Researcher: The target is Transmembrane protein 256 homolog, from Neoptera.

Target sequence: MELSVYYVALVYSRHRTLTQLPPPIIIKMPLWELAQEAGPFVRLAGLSGAAAVVLGAMGAHRTFPEPETKEDLRKIFDTANRFHFLHTLALVTVPLCRRPAIAGAFFVTGMGLFCGTCYYHAFTGDRSLRRLTPIGGSCLILGWLAMVL

Starting minibinder: SEEIDILEKESEILIEAAEKLEKFIKEKKKNKKDGDDDAESAIIMATIIGLALAAQLLYNLARLERLIEAENQ

Modelled complex:
């Protein structure tokens, strides 16, 4: 944690020295301009979060069907719901990164493919979409990596 | 105008990445055998990466339009 802050401070200090200019206006972006750029991502996160709450309530009161295999469908549901909430919150922070549309696209697509297929499997017992789940997981990983880049 | 130059350079990098990704998808589809799950997964993932690049290019275009319009006023 402190290493990342130190690196950012070092790069910023070097940039100011080389340019001999005051910090760019970008560093002091007005709050209303940041809110305008964040709006679409916050709206998507709001919709996703509401869906996560509704699906969580549905799972809490549901007897899951007997699986075609020995898979524990409640564990699959719980994982999906937990990842859904976590990445919904991550989506709220996406406007702060350098390439927010890349990170946001990966998070939304990843939640759809990972969480959505897991929900489908848990609620129906039908594992026909299971192959898409690891593709969704990879998208979520790429979303986090895109926030770094 | 420095911000405009940065966005233009980043957009060119994204375009080059998208072109390389398109070539990869074409080659993978050309060499794909029926039932090759690994090739299908790679094509799906590459397509998703391409959509993410396109989303960022559209985002950059919208920002460039605003910045250029602001400079011309």
């Amino acid at each position: 944690m402190e290493l990342s802050v130190y690196y950012v401070a070092l790069v910023y200090s070097r940039h100011r020295t080389l340019t001999q200019l005051p910090p760019p206006i970008i560093i002091k972006m007005p709050l209303w301009e940041l809110a305008q750029e964040a709006g679409p991502f916050v709206r998507l996160a709001g919709l996703s979060g509401a869906a996560a709450v509704v699906l969580g309530a549905m799972g809490a009161h549901r007897t899951f069907p007997e699986p075609e295999t020995k898979e524990d469908l409640r564990k699959i549901f719980d994982t999906a719901n937990r990842f859904h909430f976590l990445h919904t919150l991550a989506l709220v922070t996406v406007p702060l990164c350098r390439r927010p549309a890349i990170a946001g696209a990966f998070f939304v697509t990843g939640m759809g493919l990972f969480c959505g297929t897991c929900y489908y499997h848990a609620f129906t017992g039908d594992r026909s979409l299971r192959r898409l789940t690891p593709i969704g997981g990879s998208c979520l990983i790429l979303g986090w990596l895109a926030m770094v880049l | 105008s420095e911000e405009i130059d940065i966005l233009e350079k980043e957009s060119e990098i994204l375009i080059e990445a998208a072109e390389k990704l398109e070539k990869f998808i074409k080659e993978k589809k050309k060499n794909k055998k029926d039932g090759d799950d690994d090739a299908e997964s790679a094509i799906i993932m590459a397509t998703i990466i391409g959509l993410a690049l396109a989303a960022q290019l559209l985002y950059n275009l919208a920002r460039l339009e605003r910045l250029i319009e602001a400079e011309n006023q």

All structures and binding outcomes here are predictions from modelled complexes, not measurements.

The first variant is L61→I/A62→K, in the binder's second helix, where neither residue has a steady target contact. How does it fare?

Modeller: It outperforms the starting design in silico and becomes the reference. Neither new side chain holds a target contact, so the contacts don't explain the gain. The pose shifts, and binder D37 stops packing against target R131.

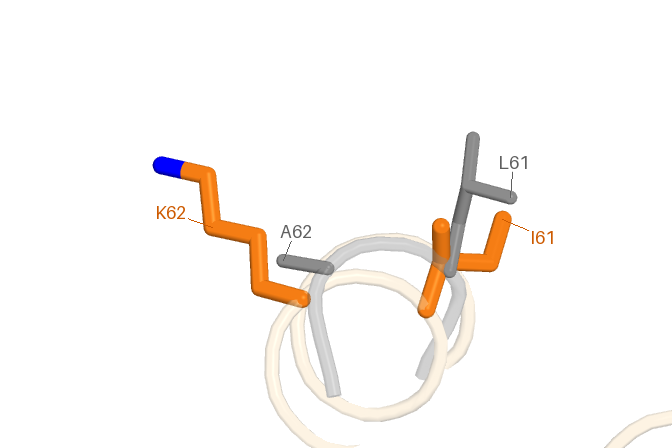
L61→I/A62→K, with no target residue near enough to draw; close-ups show old side chains in gray, new ones in orange and target residues in blue. Here and below, any dashes link polar atoms that lie close in one sampled model; the text goes by what most predictions agree on, which may be fewer bonds.

Researcher: What about E40→Q/I48→S/I49→V/Q56→K? Binder E40 forms a salt bridge with target R131, I48 lies against target F106, T109 and C139, and I49 meets F106. Binder Q56 packs against target R99, A101 and I102, hydrogen-bonding to the backbone at A101 and I102.

Modeller: The variant is predicted to be strongly deleterious, with no reliable binding pose. It removes a charge pair, trims hydrophobic side chains and puts lysine near target R99. Any of these could contribute.

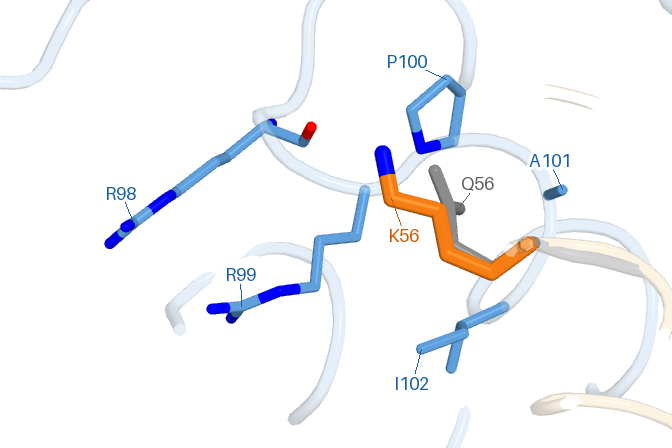
Q56→K overlaid on the reference pose, beside target R98 to I102.

Researcher: E10→M/Q56→E changes that glutamine along with first-helix E10, which forms a salt bridge with target R98.

Modeller: It underperforms badly in silico, and its placement is uncertain. Methionine cannot keep the salt bridge. Glutamate has glutamine's shape but cannot donate a hydrogen bond, which may matter against the target backbone.

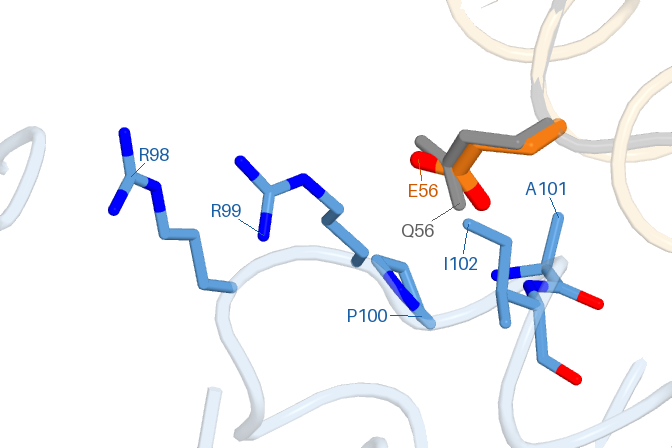
Q56→E overlaid on the reference pose, with target R98 to I102.

Researcher: How does L14→I/I48→D/A52→E/R66→W do? Binder L14 grazes target I102, I48 rests on the target's F106 patch, A52 sits against target I102 and F106, and R66 pairs with target E37.

Modeller: The prediction is strongly deleterious, without a dependable pose. Burying carboxylates against a hydrophobic surface is probably costly, and tryptophan gives up arginine's salt bridge, though the effects cannot be separated.

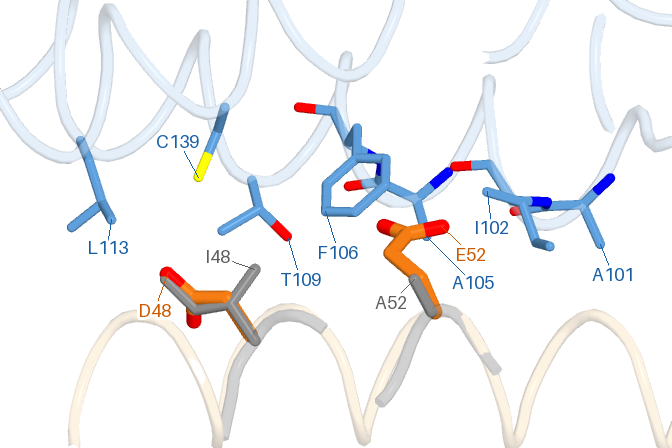
I48→D/A52→E overlaid on the reference pose, facing target I102, F106, T109 and C139.

Researcher: Consider E12→K/E40→D/G50→R/R63→K. Binder E12 and G50 lack steady target contacts, E40 pairs with target R131, and R63 brushes target M29 and E37.

Modeller: This is predicted to be beneficial, and all four substitutions enter the reference. The pose shifts. Binder D40 and R50 hold no steady contact, while K12 grazes target Y7 and K63 grazes target E37. Binder D37 takes over the salt bridge to target R131, and I48 loses target T109. Replacing glycine may steady the helix, but no substitution can be credited alone.

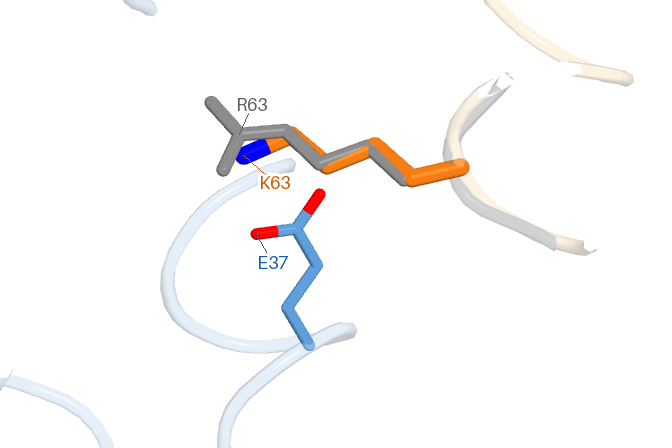
R63→K near target E37, with the two binders superimposed.

Researcher: In A52→I/E65→F, the binder's alanine sits against target I102 and F106, and its glutamate packs against and hydrogen-bonds to target Y6. What happens?

Modeller: The variant underperforms by a wide margin in silico, with no convincing pose. Branched isoleucine may not fit where alanine does, and phenylalanine cannot keep that hydrogen bond.

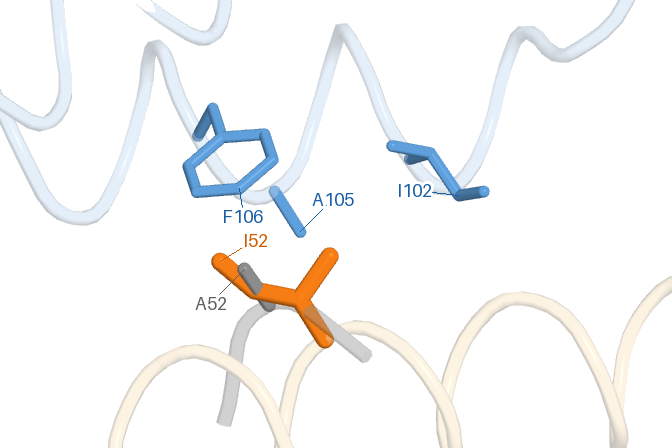
A52→I beside target I102, A105 and F106.

Researcher: And I61→L/N72→D? In this reference, binder I61 touches target L3 and Y6, and binder N72 touches target T17.

Modeller: It is predicted to be neutral, so the reference stays. Binder L61 meets target Y7 and L10 instead, and D72 has no steady partner. Restoring leucine at no apparent cost suggests that position 61 has no particular need for isoleucine.

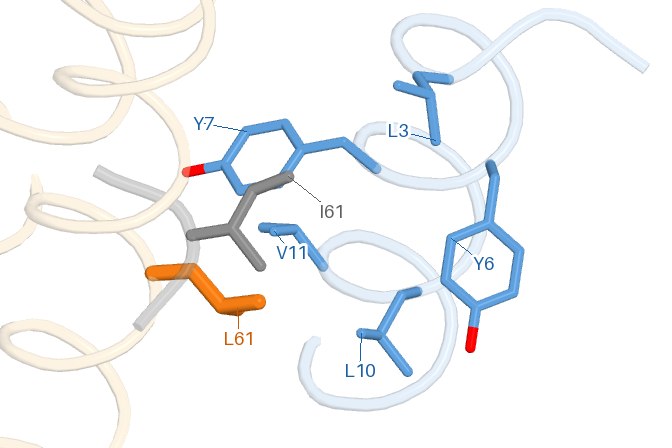
I61→L among target L3, Y6, Y7, L10 and V11.

Researcher: What does S11→A/L51→G do? Binder S11 rests against target Y7, and L51 only skims target T109.

Modeller: It performs on a par with the reference in silico and is not kept. Binder A11 still meets target Y7, G51 has no steady contact, and I48 regains target T109. Neither the serine hydroxyl nor the leucine side chain seems essential.

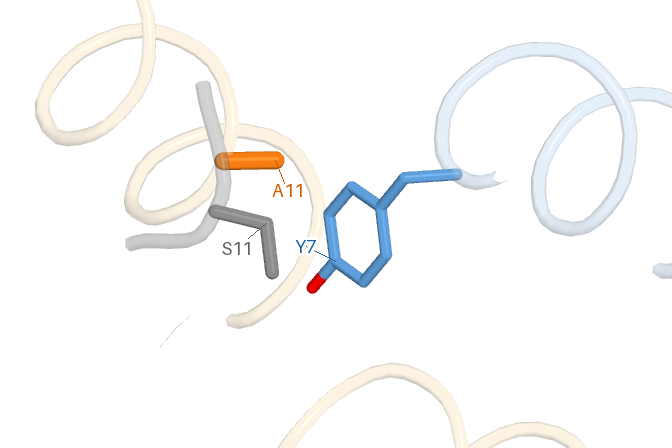
S11→A next to target Y7.

Researcher: Q56→T/E71→L alters the glutamine bonded to the target backbone, plus binder E71, which brushes target L18.

Modeller: The predicted effect is severely deleterious, and no pose is trustworthy. Threonine is polar but shorter, so it may not reach the backbone at target A101 and I102. Since E71 made so little contact, position 56 is the likelier cause.

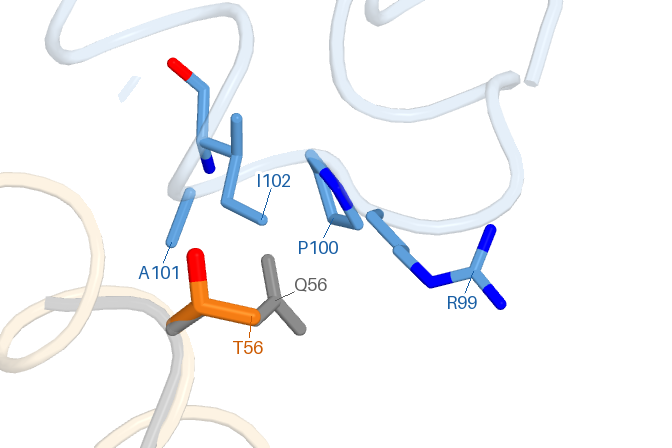
Q56→T overlaid on the reference pose, near target R99 to I102.

Researcher: How about E2→I/K12→E, both in the first helix? Binder E2 has no steady target contact, and K12 grazes target Y7.

Modeller: The pair is neutral in the predictions, and the reference stands. Binder I2 holds no contact, E12 packs against target Y7, and D37 loses its salt bridge to target R131. That suggests neither K12 nor this salt bridge is indispensable.

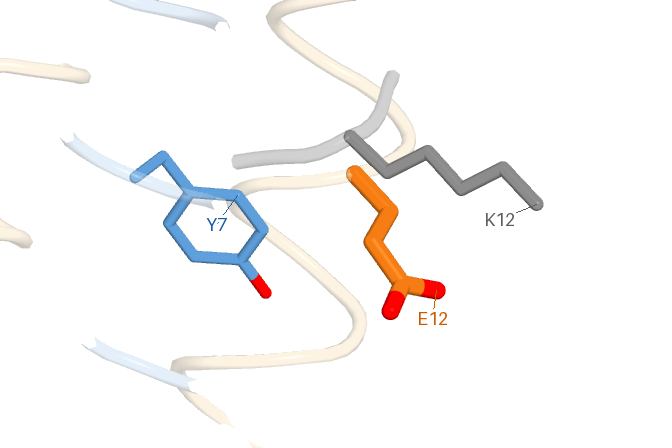
K12→E beside target Y7.

Researcher: I61→V/N72→H returns to the binder residues touching target L3 and Y6, and target T17, respectively.

Modeller: It makes no appreciable difference in silico, so it is not carried forward. Binder V61 meets target A9, and H72 meets target L21. These positions change partners without changing the outcome, so their contacts with the target's N-terminal stretch probably contribute little.

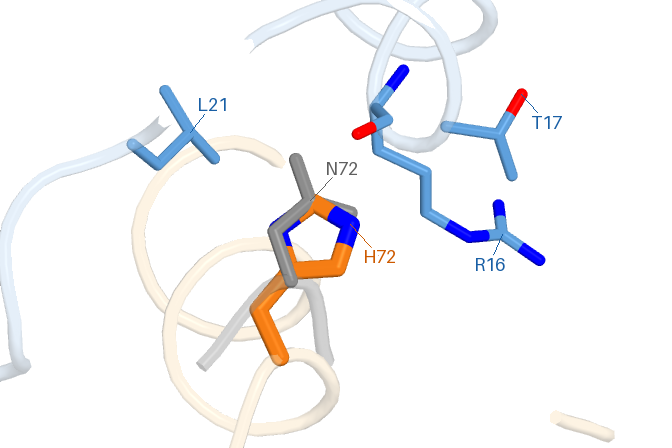
N72→H near target R16, T17 and L21, with the two binders superimposed.

Researcher: What is predicted for E10→D/Q56→F? Binder E10 now pairs with target R99, and Q56 keeps its backbone hydrogen bonds.

Modeller: A strongly deleterious effect, with the binder's position unresolved. Aspartate keeps the charge but shortens the reach, while phenylalanine adds bulk and cannot make glutamine's hydrogen bonds.

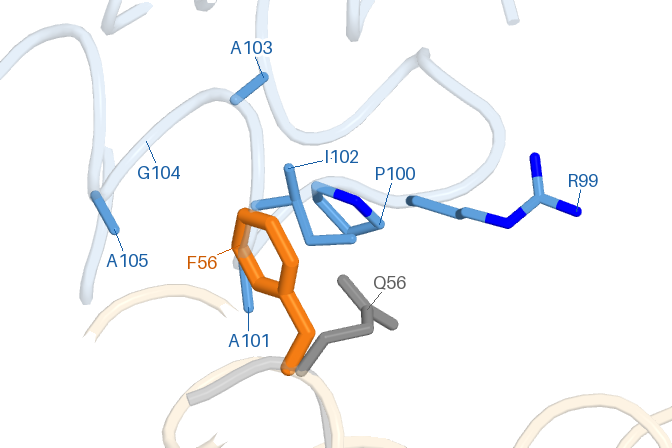
Q56→F overlaid on the reference pose, against target R99 to A105.

Researcher: Take L53→K/L57→F. Binder L53 lightly touches target I102, and L57 packs against target L3.

Modeller: This falls far short of the reference in silico and yields no reliable pose. Such modest contacts don't readily explain so large a loss. A charge near target I102, or disturbed packing between the binder's own helices, might be responsible.

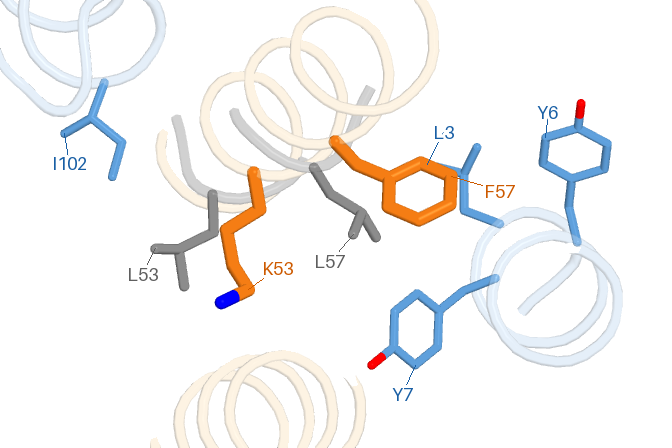
L53→K/L57→F overlaid on the reference pose, with target L3, Y6, Y7 and I102.

Researcher: E10→D/Q56→Y also changes the binder's partner for target R99 and its backbone-bonding glutamine. How does it compare?

Modeller: It too is predicted to be strongly deleterious, with no settled pose. Tyrosine's hydroxyl offers no rescue over phenylalanine, perhaps because the ring cannot place it where glutamine's amide sits. Both aromatic variants carry D10, however, which could share the blame.

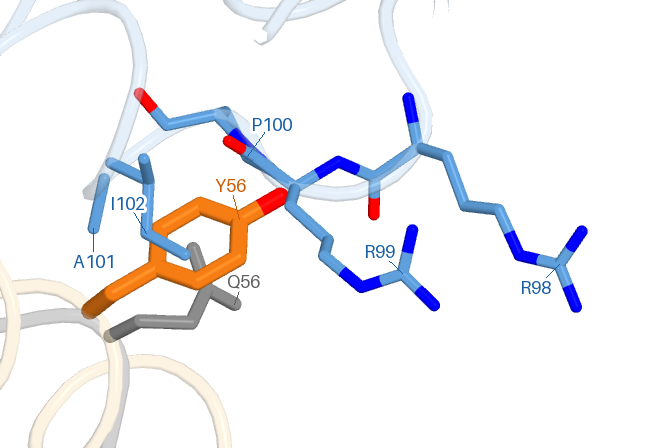
Q56→Y overlaid on the reference pose, alongside target R98 to I102.

Researcher: What about I6→R/A54→K? Binder I6, in the first helix, has no steady target contact, and A54, in the second, skims target L3.

Modeller: The variant outperforms the reference in silico and replaces it. The pose shifts, and binder I48 regains target T109. Binder K54 has no steady contact, while R6 lies near target R98, where like charges should repel. The new side chains' contacts don't explain the gain, which may come from how the binder now sits.

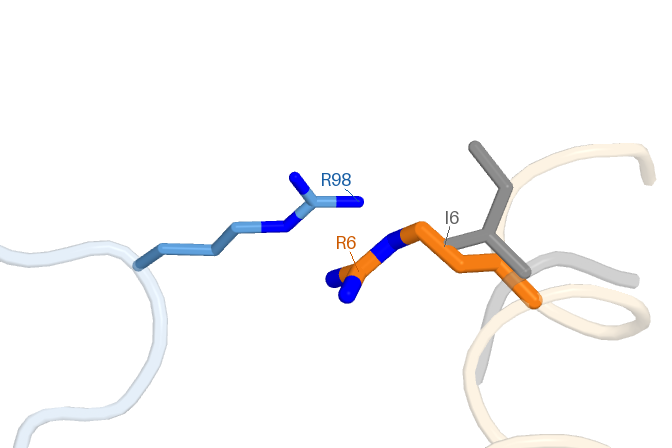
I6→R near target R98.

Researcher: In I44→T/A52→L, binder I44 rests on target I135 and A52 on target F106. What is the outcome?

Modeller: It underperforms heavily in silico, without a credible pose. Threonine makes a hydrophobic contact more polar, and leucine may crowd target F106. Glutamate, isoleucine and leucine at position 52 all accompany large losses, consistent with a tight space, although none is tested alone.

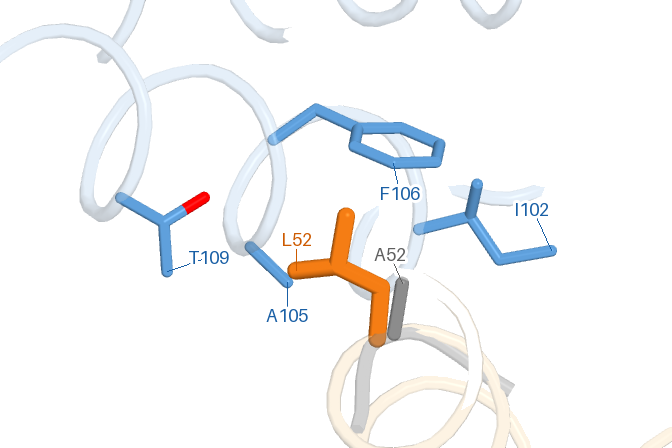
A52→L overlaid on the reference pose, facing target I102, A105, F106 and T109.

Researcher: And I44→L/R66→L? Binder I44 contacts target I135, and R66 forms salt bridges with target E33 and E37.

Modeller: That is predicted to be deleterious, though less drastically. The pose shifts, with binder L44 still against target I135 and L66 holding no steady contact. The lost salt bridges are the likelier cause, but leucine's different shape at 44 could also matter.

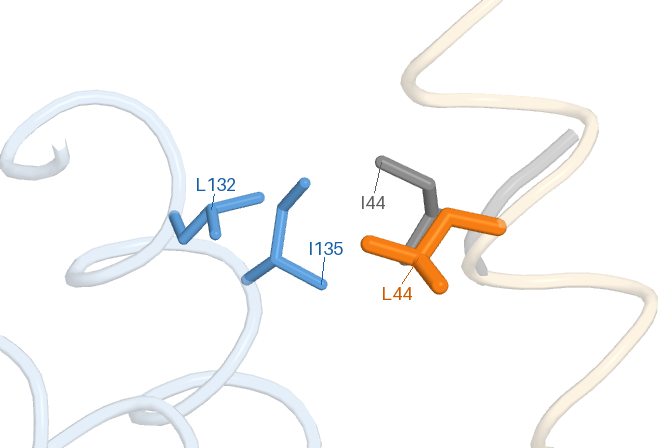
I44→L beside target L132 and I135.

Researcher: How does R6→Y/D37→Y/D40→E/S41→Q fare? Binder R6 is near target R98, and D37 packs against target R131. Binder D40 and S41 graze R131, with S41 also brushing target I135.

Modeller: It underperforms in silico. Binder Y6 packs against target R98 and hydrogen-bonds to target R99, Y37 rests on target R131, E40 has no steady contact, and Q41 keeps serine's light contacts. Removing the carboxylate at 37 may cost some attraction to R131, but the contacts give no clear explanation. Apparently better contacts at position 6 do not ensure a better variant.

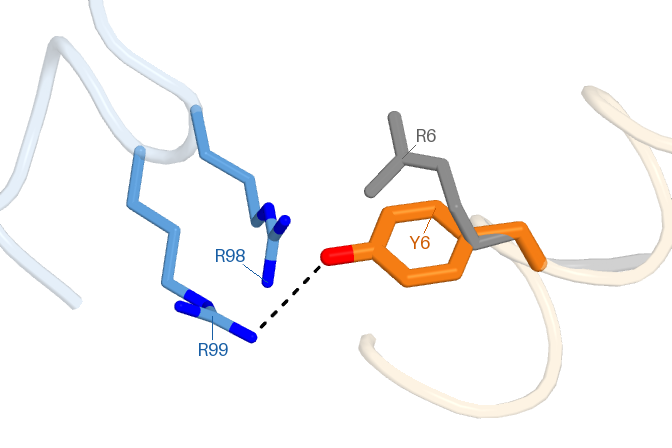
R6→Y near target R98 and R99, with the two binders superimposed.

Researcher: Which design is best overall?

Modeller: The reference carrying I6→R/E12→K/E40→D/G50→R/A54→K/L61→I/A62→K/R63→K. It far outperforms the starting design in silico, and its interface is predicted with confidence.

Final sequence: SEEIDRLEKESKILIEAAEKLEKFIKEKKKNKKDGDDDADSAIIMATIIRLALKAQLLYNIKKLERLIEAENQ

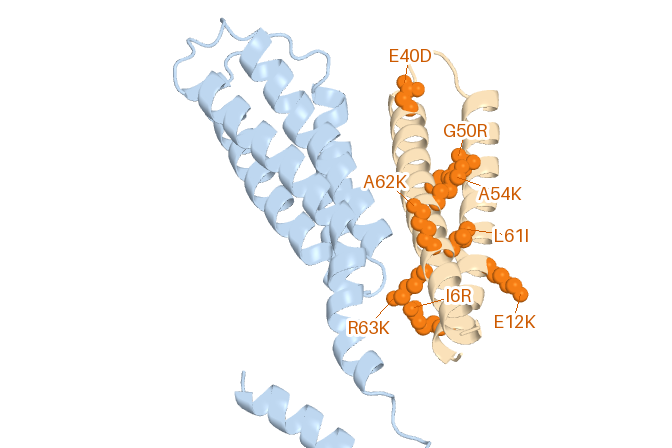
The final complex, with the target in pale blue, the binder in pale orange and side chains that differ from the start as orange spheres.

Researcher: What does this target want from a binder?

Modeller: The predictions favor a helix with a hydrophobic face. Binder I44 and M45 cover target I135, with M45 also reaching C139. Binder I48 lies against target F106, T109 and C139, while I49 and a small residue, A52, also meet F106.

Further along, they favor glutamine at binder position 56, hydrogen-bonded to the backbone of target A101 and I102. Every replacement accompanies a large predicted loss, though always alongside other substitutions. Binder Y59, unchanged throughout, packs against target P100 and A101 and hydrogen-bonds to target E37. At the edges, binder E10 pairs with target R99, R66 pairs with target E33 and E37, and D37 rests against target R131.

The predictions argue against polar or charged residues on the hydrophobic face, bulk at 52, replacing Q56 or the leucine pair at 53 and 57, and giving up R66. The gains come from substitutions around this core, often to lysine or arginine and each time with a shifted pose, so the favored approach is to preserve the core and vary its surroundings.